Mutating a minibinder against a plant BMT5-like domain

The starting design was a 72-residue minibinder that laid its first helix on a hydrophobic patch of the target and ran a short strand alongside a target strand. That target was a 25S rRNA (uridine-N(3))-methyltransferase BMT5-like domain-containing protein from the Heliantheae alliance, possibly just one domain of it. All structures and binding effects described here were computed, and none was measured.

Target sequence: MYSHQPGSPQQQPEEEPEEGGKDVIPELYNTSQKILIACLEDFTVACEIASKLGDATNIVVMSPYSCGEMKRLYENARSQMLDLSKLGATIVFDADFHKFHEDSRINHTRYDRIILV

Starting design: SIDKYILLSFLFFSGKNGYLDVRPDSKERREKYKMSPEQWKEAEEILEKSDFSEEEKKEILKNMEEQRKLMQ

Modelled complex:
């Protein structure tokens, strides 16, 4: 009587290494890339990217608000700015998001990634 | 919601200065940035009337077509 199964592997639960919340950071980013992150609200996504990379020296983060406005509008902004600075990020405040191409603080650089959040 | 002119400014900038990647922030935000066929046509008209050089317009249009495919 022959009852051996073929060598079918037993089903393991699917491996979902990046099953995070709605702000999952893709694996396409690395510390060698120049990255511009334009933030319409607070710096949460910028902090997530910078923290995952562990080195933000090639990251520029933009805000349409001043530093003071950010702190007034968003509860976590002060700690987010400290975290970004510790990782080496540059923060560009008071950006006119209708006129990116006219902003000399950013328009002379080619970026590998330009992220709108 | 995002102002459509902010998105257009970003699309124009990315065509000159890099690669636009709206998807990494979340699927929800990518849906927010979808443009209708009419909005894409308006964007192309705004680009044509802009003061970018013809070489710059060509590069921006190429990036817009690529982003349009990715955002569908």
């Amino acid at each position: 009587m022959y009852s051996h199964q073929p060598g079918s592997p037993q089903q393991q639960p699917e491996e979902e290494p990046e099953e995070g919340g709605k702000d999952v950071i893709p694996e396409l980013y690395n510390t060698s890339q120049k990255i511009l992150i334009a933030c319409l609200e607070d710096f949460t996504v910028a902090c997530e990217i910078a923290s995952k990379l562990g080195d933000a020296t090639n990251i520029v983060v933009m805000s349409p608000y001043s530093c003071g406005e950010m702190k007034r509008l968003y509860e976590n902004a002060r700690s987010q700015m400290l975290d970004l600075s510790k990782l080496g990020a540059t923060i560009v405040f008071d950006a006119d998001f209708h006129k990116f191409h006219e902003d000399s603080r950013i328009n002379h650089t080619r970026y590998d990634r330009i992220i709108l959040v | 919601s995002i102002d459509k002119y902010i998105l257009l400014s970003f699309l124009f900038f990315s065509g000159k200065n890099g690669y636009l990647d709206v998807r990494p922030d979340s699927k929800e935000r990518r849906e927010k940035y979808k443009m209708s066929p009419e909005q894409w046509k308006e964007a192309e008209e705004i680009l044509e009337k802009s003061d970018f050089s013809e070489e710059e317009k060509k590069e921006i249009l190429k990036n817009m077509e690529e982003q349009r495919k990715l955002m569908q």

On the binder's first helix, Ile6, Phe10 and Phe13 covered a surface that included target Phe97, Phe100, Ile114 and Leu116. Binder Asn17 hydrogen bonded to the target loop around Tyr111, and Tyr19 and Asp21 of the binder's strand paired backbone to backbone with target Ile114. Each step mutated the current lead, meaning the best design up to that point.

Step 1. F10Y+F13R+K16P+Y33H changed four contacting binder residues. Phe10 and Phe13 had shared target Phe100 and Ile114, the Lys16 backbone had bonded to target Arg110, and Tyr33 had rested on target Leu116. Predicted affinity fell. The variant could not be placed reliably, plausibly because arginine put a charge on a greasy patch and proline strained the helix.

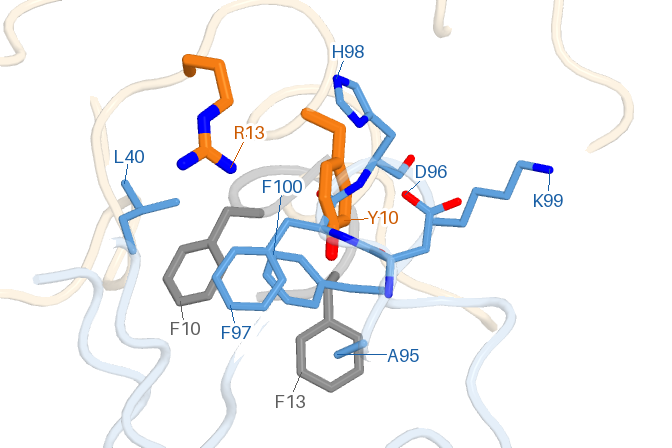
F13R and F10Y overlaid on the earlier pose, with old side chains gray, new ones orange and target residues, including Phe97, His98 and Phe100, blue. Each close-up shows one of several predicted models, with close polar atoms joined by dashes; some don't hold up in repeat predictions, and the text doesn't count them.

Step 2. F10H+F13N+K16I+Y33L revisited those positions, replacing the rings that lay against target Phe100, Ile114 and Leu116 and the lysine beside target Arg110. This set was predicted to be very harmful. No dependable pose emerged. Histidine and asparagine are smaller and more polar than phenylalanine and probably covered the patch poorly, though the four effects could not be separated.

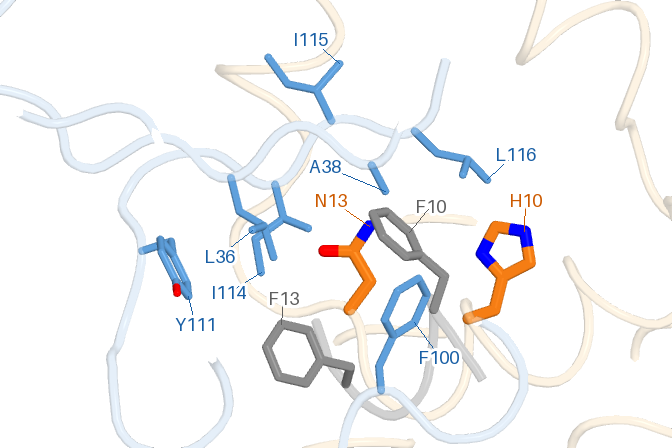
F13N and F10H on the earlier pose, near target Leu36, Phe100, Ile114 and Leu116.

Step 3. K16S+P24R altered the lysine whose backbone bonded to target Arg110 and a loop proline that only grazed target Val24 and Tyr29. Predicted affinity fell sharply. The binding mode became uncertain, and the modest original contacts did not explain so large a loss.

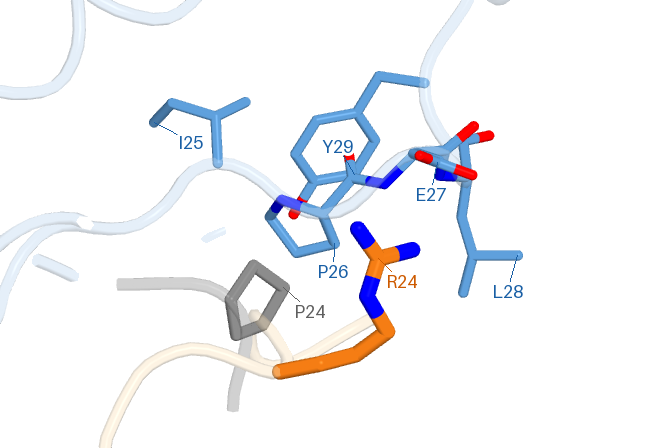
P24R superimposed on the earlier pose, beside target Glu27, Leu28 and Tyr29.

Step 4. L20F+D25E enlarged two binder side chains: Leu20, which sat on target Ile114, and Asp25, a loop residue that brushed target Lys22, Asp23, Val24 and Val117. The pair was predicted to be harmful. There was no trustworthy pose to inspect, but a rigid ring may have fitted badly beside the paired strands.

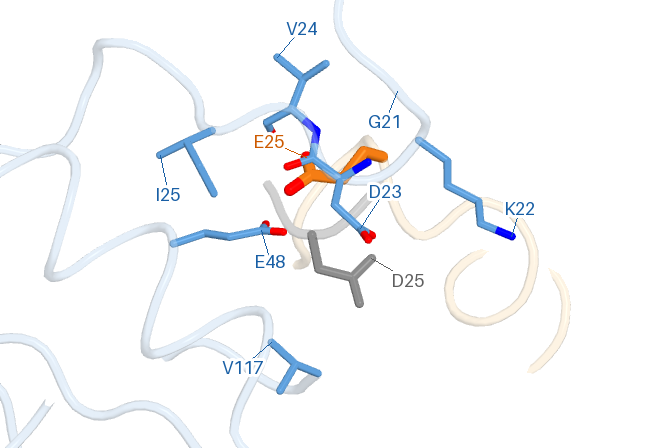
D25E on the earlier pose, with target Lys22, Asp23, Val24 and Val117.

Step 5. I6L+N17I changed a helix residue lying against target Leu40, Phe97 and His98, plus the asparagine that bonded to the backbone of target Asn107 and Thr109. Predicted affinity fell, and the binder's position was left unresolved. An isoleucine side chain cannot form hydrogen bonds, so the loop may have lost an anchor.

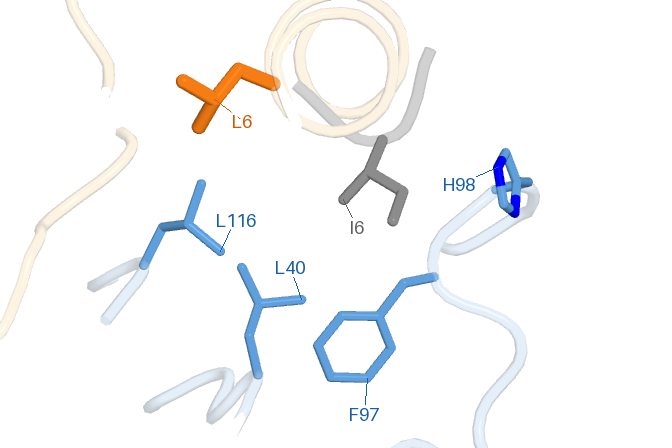
I6L overlaid on the earlier pose, among target Leu40, Phe97, His98 and Leu116.

Step 6. N17R+Y19N replaced that same asparagine and the strand tyrosine whose backbone paired with target Ile114. These mutations were predicted to be harmful, leaving the starting design as the current lead. No clear pose formed. Arginine was perhaps too long to reproduce the loop's hydrogen bonds, and asparagine generally favors strands less than tyrosine does.

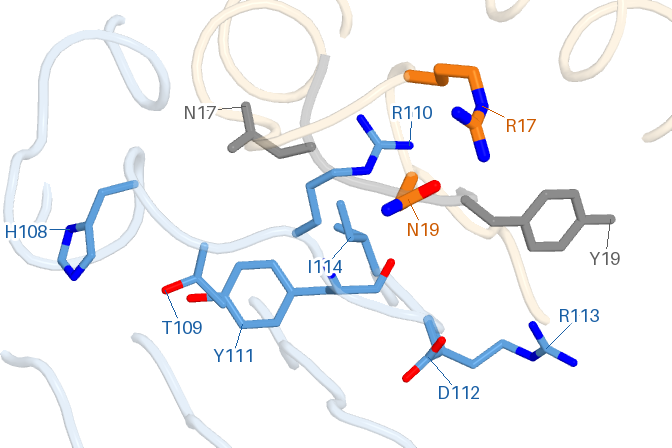
N17R and Y19N on the earlier pose, along target His108 through Ile114.

Step 7. I2K+P24F changed two marginal binder residues: Ile2, which skimmed target Leu40 from the first helix, and Pro24, near target Val24 and Tyr29. Predicted affinity rose, and this became the current lead. In a shifted pose, Phe24 settled against target Leu40, Leu116 and Val117, and the Lys2 backbone bonded to target His98. Binder Phe10 also reached target Met62, and binder Asn17 and Gly18 gained bonds to target Tyr111, although binder Tyr33 left target Leu116. Extra hydrophobic coverage by the new ring was a likely contributor, but neither mutation was tried alone.

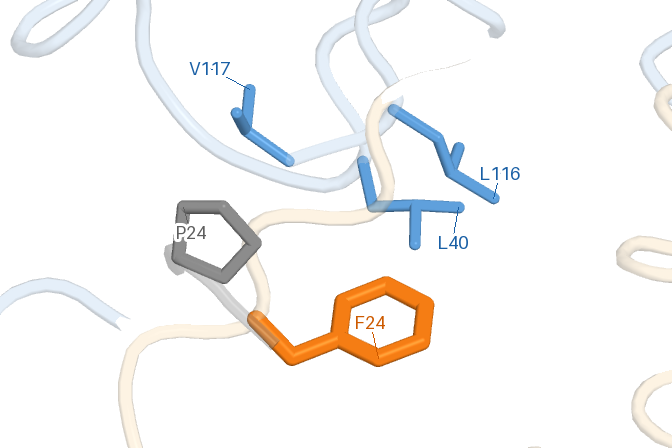
P24F with target Leu40, Leu116 and Val117, the old binder overlaid on the new pose.

Step 8. L20I+D25N modified the strand leucine on target Ile114 and a loop aspartate that now had no lasting contact. Predicted affinity fell steeply. Ile20 still touched target Ile114 and Asn25 lightly met target Val24 and Val45, but the binder moved, breaking the backbone bonds from its Gly18 and Tyr19 to target Tyr111, Asp112 and Ile114. That lost pairing probably outweighed a new contact between binder Val22 and target Leu116 and a salt bridge from binder Arg29 to target Glu41.

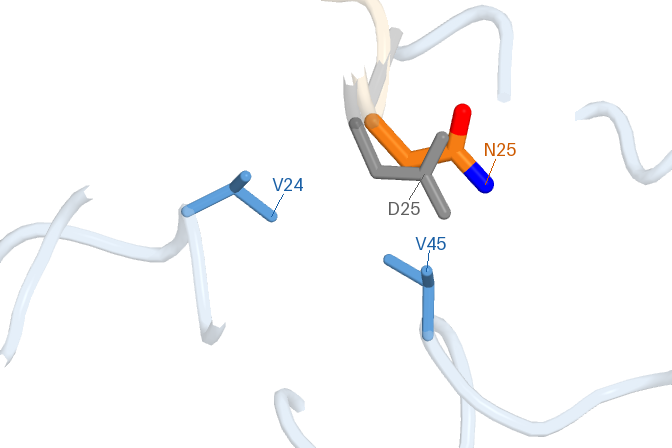
D25N near target Val24 and Val45, with the old binder superimposed on the new pose.

Step 9. S26L+Q67M placed hydrophobic side chains in a binder loop and the fourth helix, at sites with no consistent target contact. The combination was predicted to be strongly harmful. It gave no reliable pose, and the earlier contacts offered no explanation.

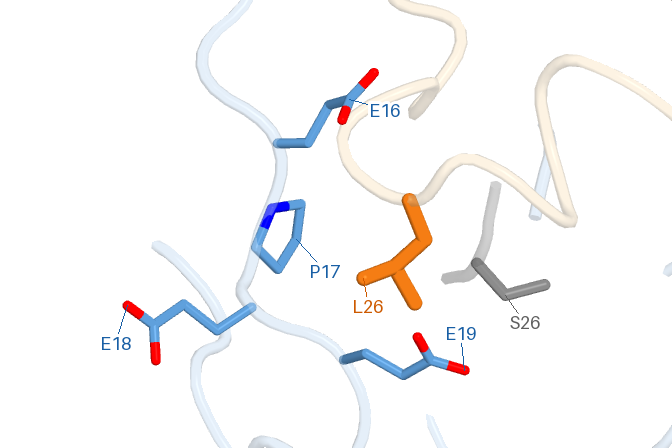
S26L on the earlier pose, beside target Glu16, Pro17, Glu18 and Glu19.

Step 10. S9L+Y19F removed two binder hydroxyls. Ser9 had bonded to the backbone of target Phe97 and His98, while Tyr19 had paired with target Asp112 and Ile114 and leaned on Arg113. Predicted affinity fell by a wide margin. Leu9 lay against target His98 and Phe100 without the serine's hydrogen bonds, and Phe19 kept the tyrosine's contacts. Binder Asn17 lost a bond to target Tyr111, while binder Arg29 gained a salt bridge to target Glu41. These small changes did not readily account for the drop.

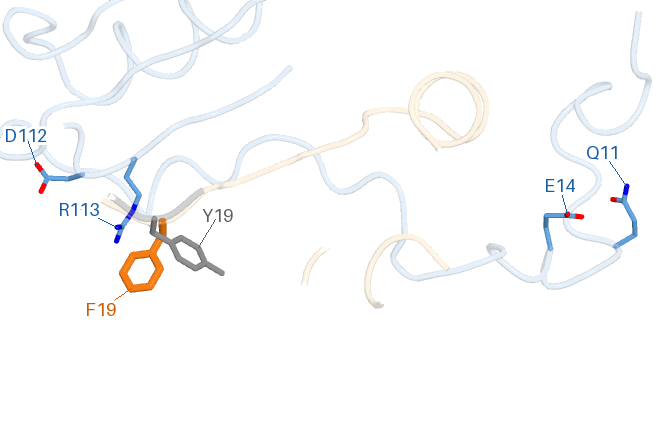
Y19F with target Gln11, Glu14, Asp112 and Arg113.

Step 11. Y19F+L20F put adjacent phenylalanines on the binder's strand, where the old side chains had touched target Arg113 and Ile114, respectively. A large fall in predicted affinity followed, with no settled pose. As in step 4, a ring at position 20 may have crowded the strand pairing.

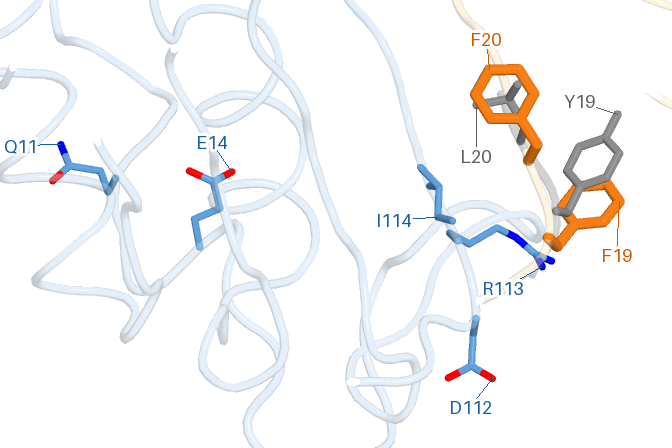
Y19F and L20F beside target Asp112, Arg113 and Ile114.

Step 12. F13Y+L20M+S26K+R30L changed two interface residues and two without stable contacts. Binder Phe13 had nestled among target Leu36, Phe100, His101, Tyr111 and Ile114, the last of which binder Leu20 also touched. The set was predicted to be very harmful, and no credible placement was found. Burying a tyrosine hydroxyl without a partner could have been costly, though the other mutations might have mattered as much.

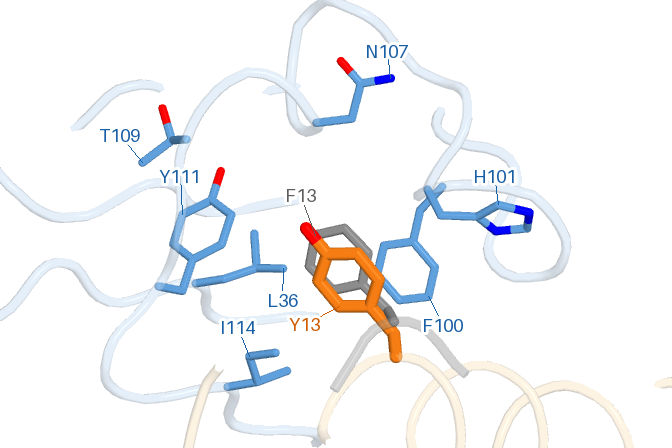
F13Y among target Leu36, Phe100, His101, Tyr111 and Ile114.

Step 13. S9L+Y19F+E59R+E65K repeated the step 10 mutations, next to target His98 and Arg113, and reversed two fourth-helix charges that had no persistent target contact. Predicted affinity rose, so all four entered the current lead. Leu9 and Phe19 made the same contacts as in step 10, and neither Arg59 nor Lys65 engaged the target steadily. The charge reversals were all that separated the two variants, yet contacts did not explain their effect. Long-range attraction to the target's acidic stretches or altered binder stability were possibilities.

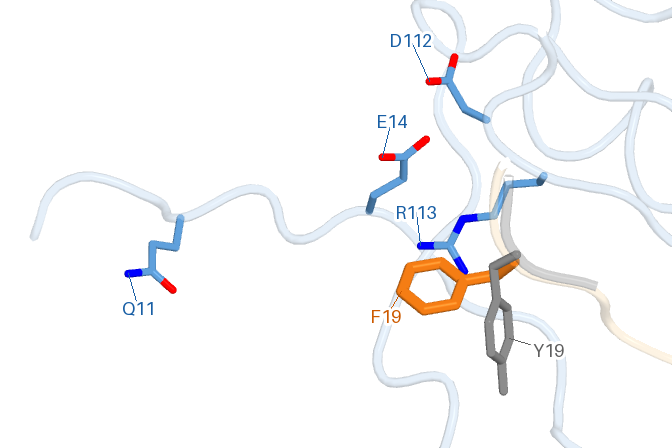
Y19F shown against target Gln11, Glu14, Asp112 and Arg113.

Step 14. F10M+K16Q replaced a ring surrounded by target Ala38, Met62, Phe97, Phe100, Ile114 and Leu116, along with a lysine that now scarcely reached target Arg110. Predicted affinity fell heavily. The complex had no well-defined pose. Methionine is hydrophobic, but its slim, flexible chain probably could not fill the site as a flat ring did.

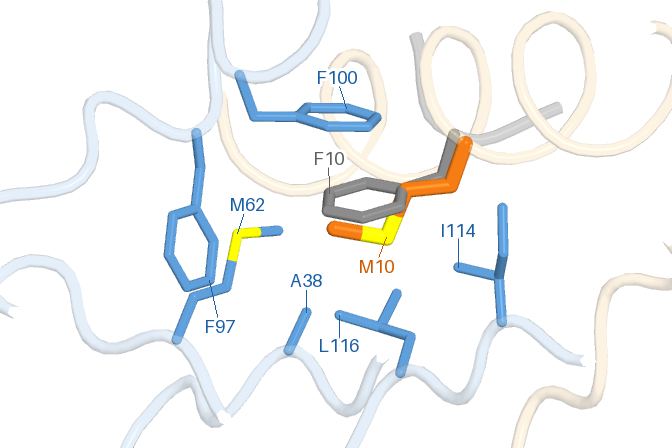
F10M surrounded by target Ala38, Met62, Phe97, Phe100, Ile114 and Leu116.

Step 15. L9M+F10L+R23M+E66L changed that ring again, plus binder Leu9 on target His98 and Phe100, the noncontacting binder Glu66, and binder Arg23, which hydrogen bonded to target Tyr29. Together they were predicted to be harmful. Met9 kept the leucine's partners, but Leu10 lost target Met62, Phe97 and Ile114. Met23 retained its backbone bond to target Leu116 and touched target Tyr29 without bonding to it. An underfilled pocket and a missing hydrogen bond were both plausible causes.

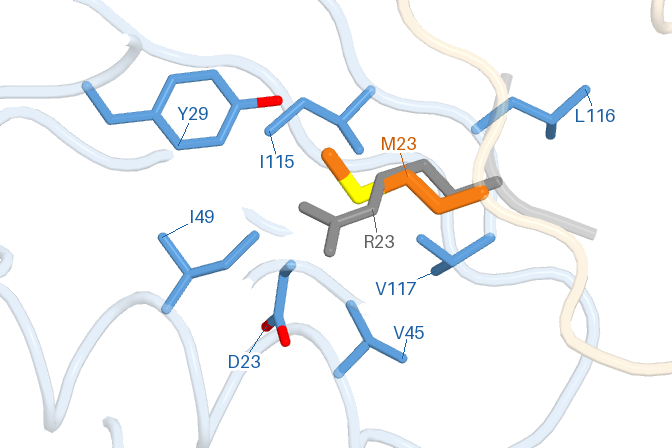
R23M near target Tyr29, Ile115, Leu116 and Val117.

Step 16. E66M+Q67I swapped two polar residues of the binder's fourth helix, neither in regular contact with the target, for hydrophobic ones. The pair was predicted to be helpful and joined the current lead. The new side chains made no steady contacts either, so the interface did not explain the gain. An effect on the binder's own fold was conceivable.

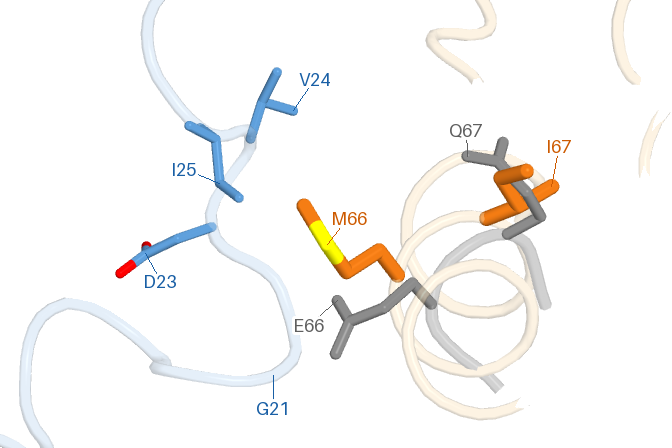
E66M and Q67I with target Gly21, Asp23, Val24 and Ile25.

Step 17. D21L+R29E altered two charged binder residues. Asp21 had bonded to target Tyr29 while pairing with target Ile114 and Leu116, and Arg29, on the second helix, had formed a salt bridge with target Glu41 and bonded to the backbone of target Val117. Predicted affinity fell sharply, and the current lead stood. No convincing pose remained. Leucine could not supply the side-chain hydrogen bond, and glutamate likely repelled target Glu41.

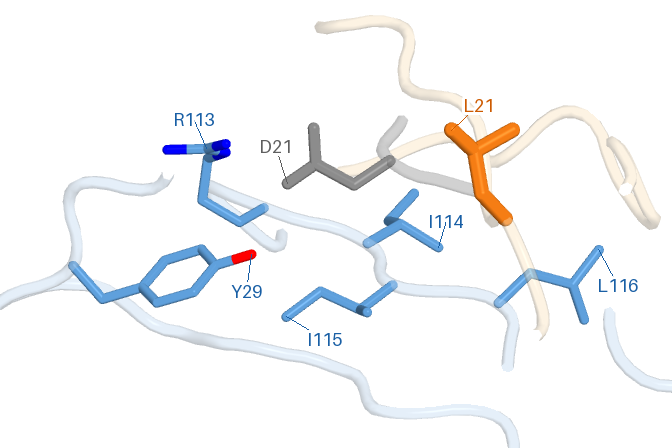
D21L overlaid on the earlier pose, near target Tyr29 and Arg113 through Leu116.

The best design overall came from step 16 and carried I2K+S9L+Y19F+P24F+E59R+E65K+E66M+Q67I. Its predicted affinity was far above that of the start, and its interface was modelled with confidence.

Final design: SKDKYILLLFLFFSGKNGFLDVRFDSKERREKYKMSPEQWKEAEEILEKSDFSEEEKKRILKNMKMIRKLMQ

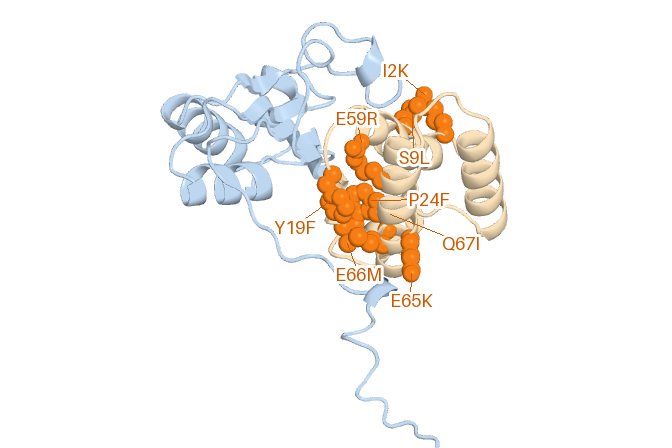
The whole final complex, with the target pale blue, the binder pale orange and side chains that differ from the start as orange spheres.

The predictions favored a binder that covered the target's hydrophobic face with aromatic rings. Binder Phe10 filled the site between target Ala38, Met62, Phe97 and Leu116, binder Phe13 lay against target Phe100, Tyr111 and Ile114, and binder Phe24 extended the coverage over target Leu40 and Val117. The aliphatic Ile6 and Leu9 of the binder flanked these near target His98, although Leu9 and Phe19 were favored only alongside the fourth-helix charge reversals.

They also favored unbroken backbone pairing from binder Gly18, Phe19, Asp21 and Arg23 to the target stretch from Tyr111 to Leu116, with binder Leu20 resting on target Ile114. Polar binder side chains secured the edges: Asn17 bonded to the backbone of target Tyr111, Asp21 and Arg23 to target Tyr29, and the positive Arg29 to target Glu41.

The changes to avoid, on these predictions, were smaller or more polar residues at binder positions 10 and 13, replacements for Leu20 (even isoleucine), loss of those edge hydrogen bonds, and a negative charge facing target Glu41. Since every step combined mutations, each of these single-position preferences remained an inference.